User: What surface does this 93-residue minibinder cover on its target, a PaaI family thioesterase from Candidatus Lokiarchaeota?

Target: MSQKFFQDLWPEELSYCFGCGRNNKDGLQIKSYWEGDESLCIWTPKEYLKAGKDILCGGIVATIIDCHCLNTAIAVAYKRETRELGTEPFIPYATGSLRMELKKPIPIQKPIILKAKVDQIQDKKIIVSCLLFSDNILCAKGEIIALRVSKDFWKQ

Starting binder: GGPDYSKMTESEAMFFLASEIYILSQGDAEKIKNPAPVAKQLIEFAKSIKDKEARKEFVRYAAAFVRYLLYYGKISEKEAEEFLKELKEVAKQ

Predicted starting complex, target first:
């Protein structure tokens, strides 16, 4: 079982995503990994990411769902090709659609857990669903349609 | 000194573990004192949690802590494998 985070699979020069890029020191730096048949991300929102007094900003929720799910799709693409995660060539996917429901407020400065799974694979599409929990309470749900893109898409 | 989980309630332990994960998630791994002993304390604390669902949740956070320690080179790969194996067994109890 790999002990690397999915986000480490990106080429170094493509690792500057605001949500999860390991080289973006101003970013959220989320990390994702397998636990059984689902992927996990455990992350604690910083105070400056709040909306109102003590609630995590909804746009940040969308960002972390997007990144966690996209990286899950890429990790599954590697599995399906029977390739070790992070081997060349990189398998590029991009988010084509993001859907999200905010069900309950998410407290700032408490850890959250995202649990994602692949629901469907159709040709160049991988559909990933995600549940976000704070203090064991379901606070948000998400769905990403990840699309296989050209090898040069992220290099532009 | 570092935390002494053996003296904490479940709520206190979860709060402090969340703080440790926060520090690690920010790349401030040098602020974590005695990482391997702390990981061992987390395993022992998890054994003391009687409610199965609470124990599984605590184990997930403890495993995240161990994975961050490995990522930042604060424990060896062999140590991390051993800690994660023990945590997995505790979650099954």
């Amino acid at each position: 079982m790999s002990q690397k985070f999915f986000q480490d699979l990106w080429p170094e020069e493509l690792s500057y995503c605001f949500g999860c890029g390991r080289n973006n020191k101003d970013g959220l730096q989320i990390k994702s990994y397998w636990e059984g048949d689902e992927s996990l991300c455990i992350w604690t929102p910083k105070e400056y990411l709040k909306a109102g007094k003590d609630i995590l900003c909804g746009g940040i929720v969308a960002t972390i769902i997007d990144c966690h799910c996209l990286n899950t799709a890429i990790a599954v693409a590697y599995k399906r090709e029977t390739r070790e995660l992070g081997t060349e060539p990189f398998i590029p996917y991009a988010t084509g659609s993001l859907r999200m429901e905010l069900k309950k407020p998410i407290p700032i400065q408490k850890p959250i857990i995202l649990k994602a799974k692949v629901d469907q694979i159709q040709d160049k599409k991988i559909i990933v669903s995600c549940l976000l929990f704070s203090d064991n309470i379901l606070c948000a749900k998400g769905e990403i349609i990840a699309l296989r893109v050209s090898k040069d898409f992220w290099k532009q | 000194g570092g935390p002494d989980y053996s003296k904490m309630t479940e709520s206190e332990a979860m709060f402090f573990l969340a703080s440790e994960i926060y520090i690690l998630s920010q790349g401030d791994a040098e602020k974590i004192k005695n990482p391997a002993p702390v990981a061992k304390q987390l395993i022992e604390f998890a054994k003391s949690i009687k409610d199965k669902e609470a124990r599984k949740e605590f184990v997930r956070y403890a495993a995240a802590f161990v994975r961050y320690l490995l990522y930042y080179g604060k424990i060896s790969e062999k140590e991390a494998e051993e800690f994660l194996k023990e945590l997995k067994e505790v979650a099954k109890q």

Advisor: It covers the target's N-terminal stretch around Q3 and F5, a strand surface including Y33, I42 and I113, and the loop from T44 to K46. Binder helix 3 supplies most contacts, flanked by helices 1 and 4. All structures and binding changes here are computed, not measured. Each trial is compared with the template, the best design so far.

User: True or false: the R67S, E81K variant is predicted to bind less tightly than the starting template.

Advisor: True, far less tightly. Binder R67 lies against target F5 and Y33, while E81 only grazes target Q3. Serine may leave those rings uncovered, but the variant cannot be placed reliably, and neither substitution is isolated.

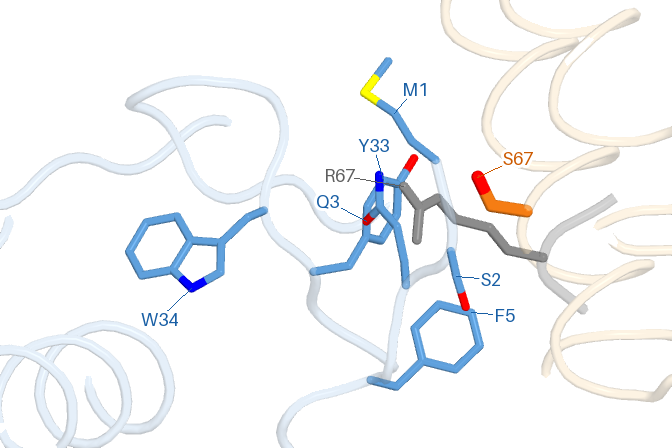
R67S near target Q3, F5 and Y33, with the old side chain gray, the new one orange and target residues blue. Each close-up shows one of several predicted models, with close polar atoms joined by dashes; only those that persist from model to model count as bonds in the text.

User: Would Y68T hurt how the binder sticks?

Advisor: Yes, it's predicted to hurt. Binder Y68 rests against target F5 and K31. Threonine probably cannot span that surface, though the variant's placement is too uncertain to tell.

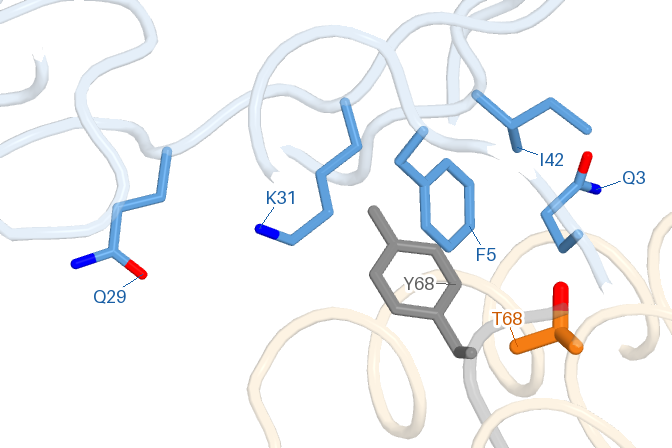
Y68T near target F5, K31 and I42.

User: Tag the R67V, Y71N variant as better, worse or tie.

Advisor: A predicted tie, so the template stays. Valine keeps target Y33 and trades F5 for Q3. Binder Y71 touches target F5 and D8, whereas asparagine meets K4 and F5 and hydrogen-bonds to the backbone of Q3 and F5. Gains and losses may cancel.

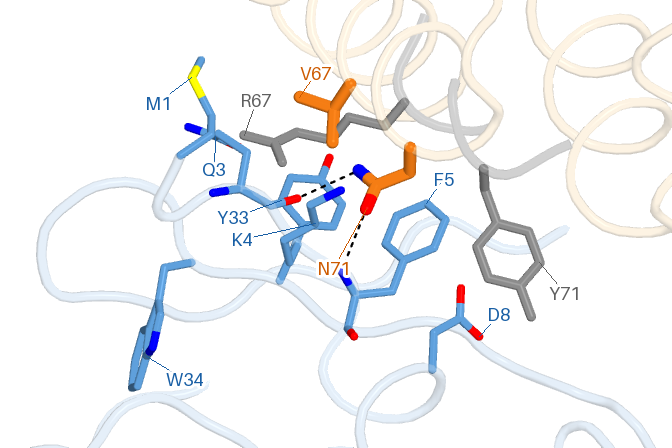
Y71N and R67V near target Q3, K4, F5, D8 and Y33.

User: Is the Q26H, Y71S variant going to bind worse?

Advisor: No, far better in the prediction, and it becomes the template. On helix 1, histidine keeps glutamine's contact with target K46 and adds a hydrogen bond to the T44 backbone. Serine stays against target F5 and hydrogen-bonds to D8, whose carboxylate suits a hydroxyl donor. Binder R67 also gains a bond to target Q3. Either substitution, or both, could be responsible.

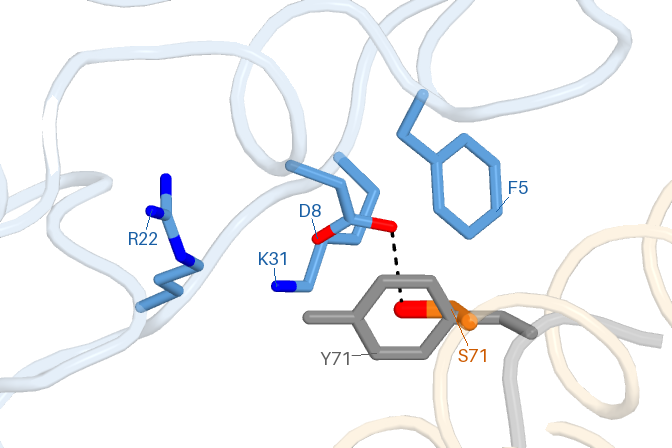
Y71S near target F5, D8 and K31.

User: Should I expect A64V to leave binding intact, or change it?

Advisor: Expect a change for the better, so V64 joins the template. Alanine, in helix 3, reaches only target I42; valine also reaches F5 and Y33. Filling this hydrophobic patch seems to outweigh lost contacts, including binder Y68's hydrogen bond to the target's I42 backbone.

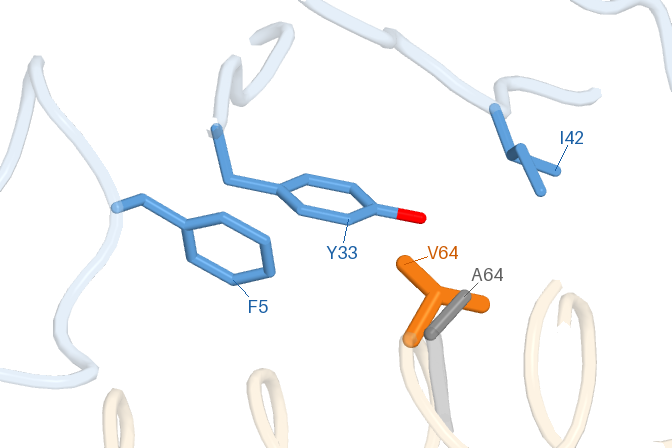
A64V near target F5, Y33 and I42.

User: True or false: the R60W variant is predicted to bind less tightly than the template.

Advisor: True, by a wide margin. Binder R60 forms a salt bridge with target E35 and lies along L40 and I42. Tryptophan touches target E35, L40, I113 and K115 but cannot pair charges. The bridge probably matters more than relieving arginine's repulsion from target K115.

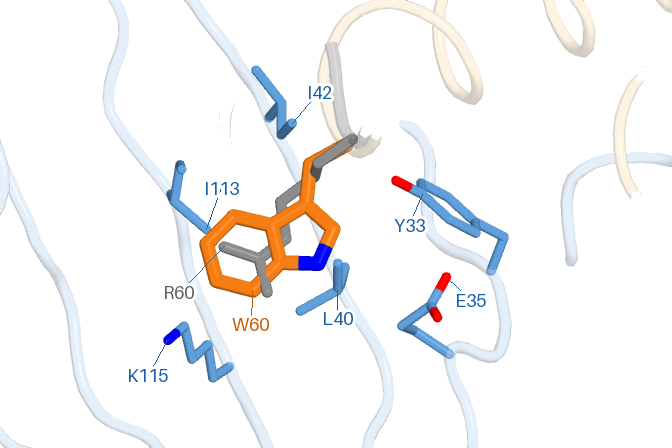
R60W near target E35, L40, I42, I113 and K115.

User: Would E57D with L84F hurt binding?

Advisor: Yes, the pair is predicted to hurt. Either acid at binder 57 only skims target N136, and phenylalanine, on helix 4, meets target Q3 as leucine does. Some contacts slip elsewhere, including binder E77's with target S2, but no clear cause emerges.

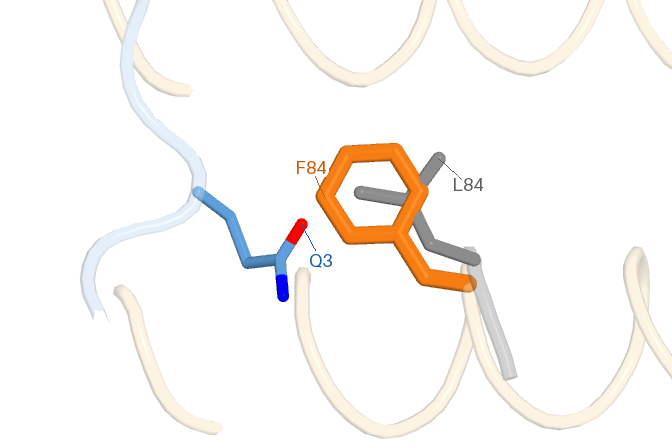
L84F near target Q3.

User: Better, worse or tie for E57L with R67Y?

Advisor: Worse, as modelled. Leucine only brushes target I113 and N136. Tyrosine covers target Q3, K4, F5 and Y33 but loses arginine's hydrogen bonds to Q3, and binder E77 loses its bond to target S2. Those polar losses may be the cost, though the substitutions come together.

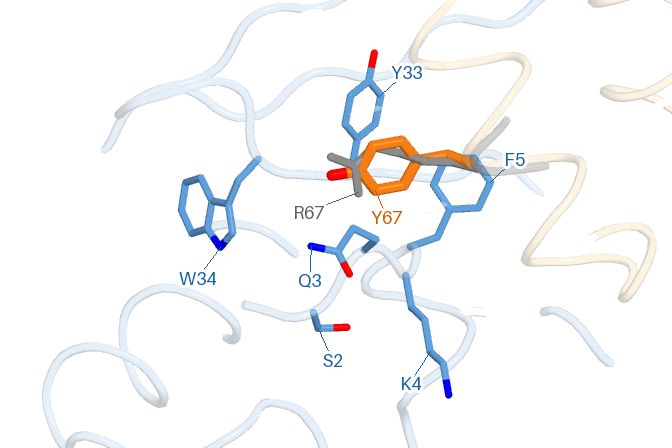
R67Y near target Q3, K4, F5 and Y33.

User: Is the L84I variant going to bind worse?

Advisor: No, about equally in the prediction, and L84 stays. Both isomers touch target Q3, so branching seems unimportant here. Binder Y61 loses target I113 and binder V64 loses target F5, at no evident cost.

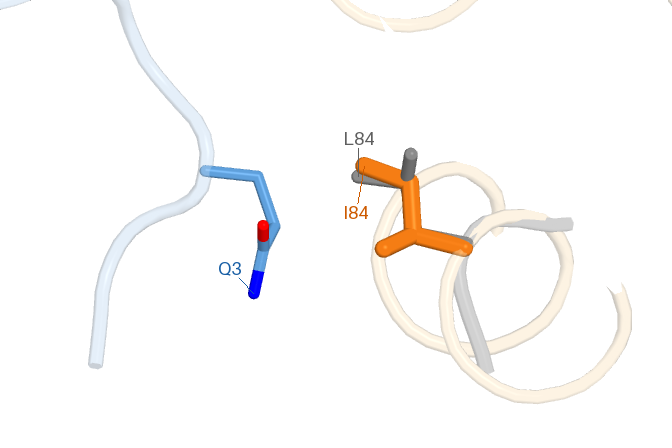
L84I near target Q3.

User: Should I expect Y61L to leave binding intact, or change it?

Advisor: Expect a change for the worse. Binder Y61 spreads over target I42, P111 and I113, while leucine keeps only I42. A broad ring probably covers this nonpolar patch better, particularly the proline.

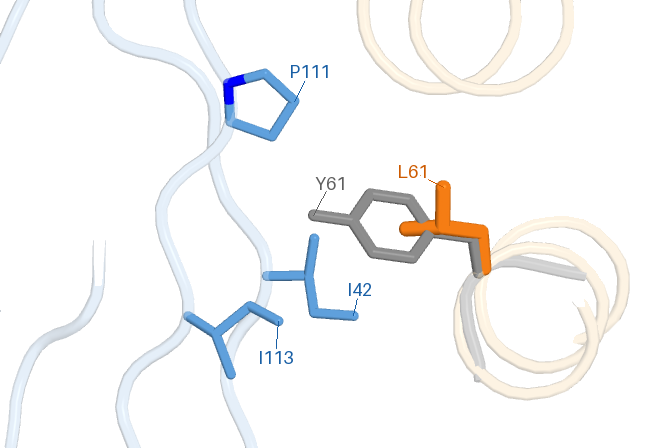
Y61L near target I42, P111 and I113.

User: True or false: the V64A, Y68L variant is predicted to bind less tightly.

Advisor: True, much less tightly. Alanine gives up target F5 and Y33, undoing an earlier gain. Leucine keeps tyrosine's contacts with target F5 and K31, while binder R67 and E77 lose hydrogen bonds to target Q3. The reversal probably contributes; leucine's share is unknown.

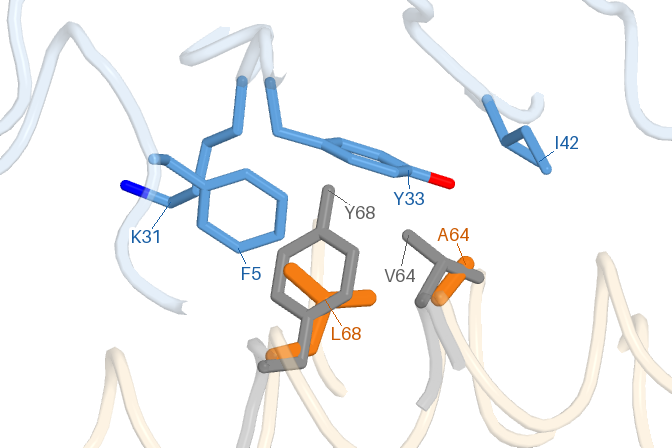
V64A and Y68L near target F5, K31, Y33 and I42.

User: Would R67Y alone hurt binding?

Advisor: Yes, it's predicted to hurt badly. Tyrosine retains target F5, Y33 and a hydrogen bond to Q3, and adds K4. However, arginine's bond to the Q3 backbone goes, as do binder E77's bonds to target S2 and Q3. The rigid ring may disturb this polar network. The milder loss alongside E57L hints that leucine compensates somewhat.

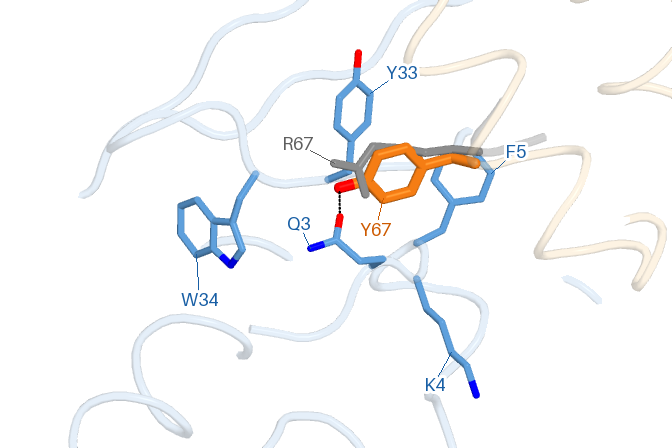
R67Y near target Q3, K4, F5 and Y33.

User: Tag H26Y as better, worse or tie.

Advisor: A computed tie, so H26 stays. Histidine and tyrosine both lie against target K46, suggesting that either ring can accompany lysine's long side chain.

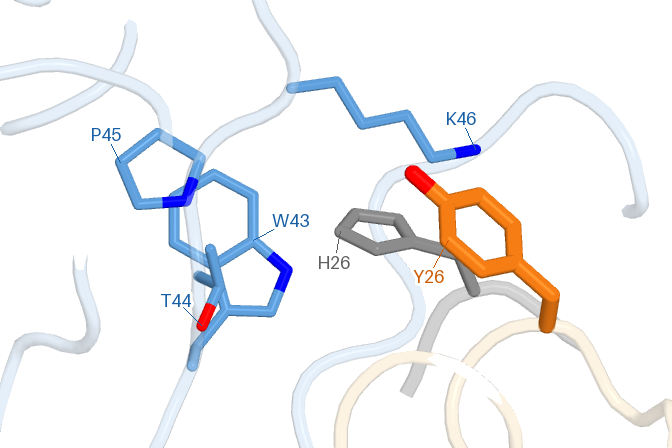
H26Y near target T44, P45 and K46.

User: Is the Y61F, E81Q variant going to bind worse?

Advisor: Yes, worse in the prediction. Phenylalanine keeps target I42 and P111 but loses I113, while binder 81 remains marginal to target Q3. Tyrosine's hydroxyl may provide useful reach, but the I113 contact also vanishes in the L84I tie, and E81Q could contribute.

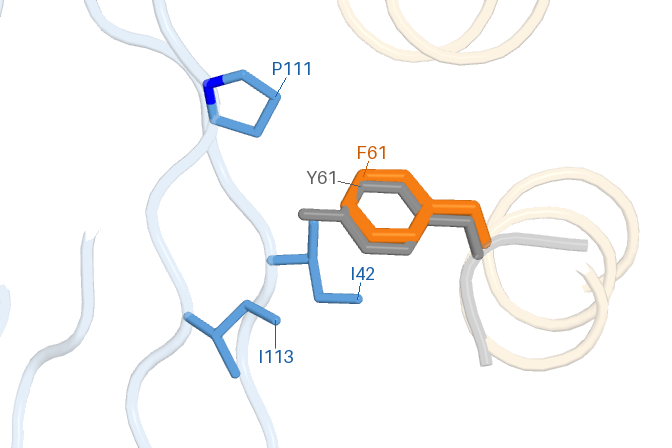
Y61F near target I42, P111 and I113.

User: Should I expect Y22A to leave binding intact, or change it?

Advisor: Expect a change for the better, and A22 enters the template. Binder Y22 touches target T44 and K46; alanine keeps only T44. Nearby, binder S25 now meets target W43 and T44 and hydrogen-bonds to the T44 backbone. Removing the ring probably lets helix 1 settle closer.

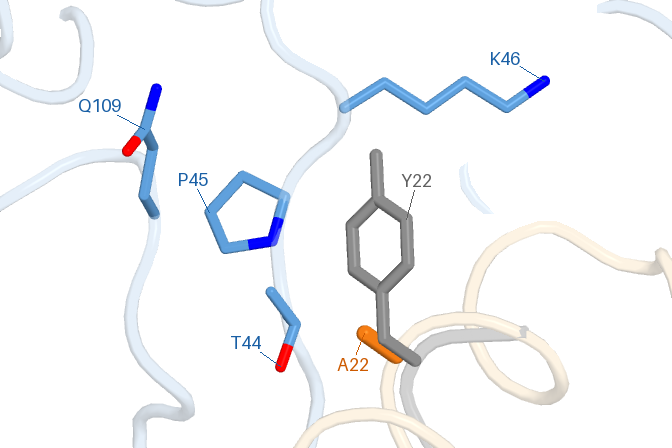
Y22A near target T44, P45 and K46.

User: True or false: the L70I variant is predicted to bind less tightly.

Advisor: True. Both side chains touch target Q3 and K4, but binder S25 loses its contacts with target W43 and T44, hydrogen bond included. Isoleucine's branching near the backbone may shift how the binder sits, though local contacts don't explain this distant loss.

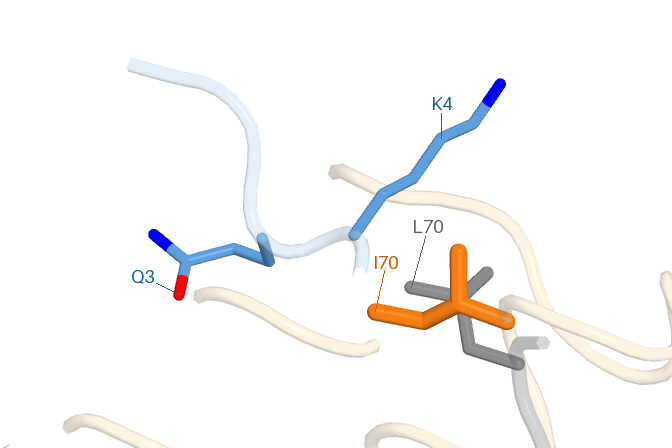
L70I near target Q3 and K4.

User: Which design comes out best?

Advisor: The one carrying Y22A, Q26H, A64V and Y71S. It has a confidently modelled interface and is predicted to bind far better than the start.

Final binder: GGPDYSKMTESEAMFFLASEIAILSHGDAEKIKNPAPVAKQLIEFAKSIKDKEARKEFVRYAAVFVRYLLSYGKISEKEAEEFLKELKEVAKQ

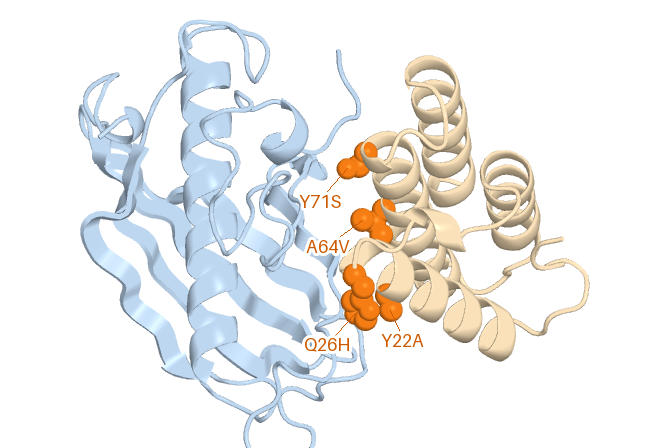
The final complex, target pale blue and binder pale orange, with side chains that differ from the start as orange spheres.

User: What does this target want from a binder?

Advisor: The predictions favor a nonpolar center on helix 3: valine at binder 64 against target F5, Y33 and I42, tyrosine at 61 over target P111 and I113, and tyrosine at 68 against target F5 and K31.

Around it, they favor polar partners: binder R60 for target E35, and binder R67 and E77 for the target's N-terminal stretch. Serine at binder 71, facing target D8, and histidine at 26, beside target K46, are favored as a pair, with tyrosine also tolerated at 26. A small residue at binder 22 appears to let binder S25 reach the target's T44 backbone, while binder 84 accepts leucine or isoleucine.

They argue against bulky aromatics at binder 22, 60 and 67, smaller side chains at 61, 64 and 68, and isoleucine at 70.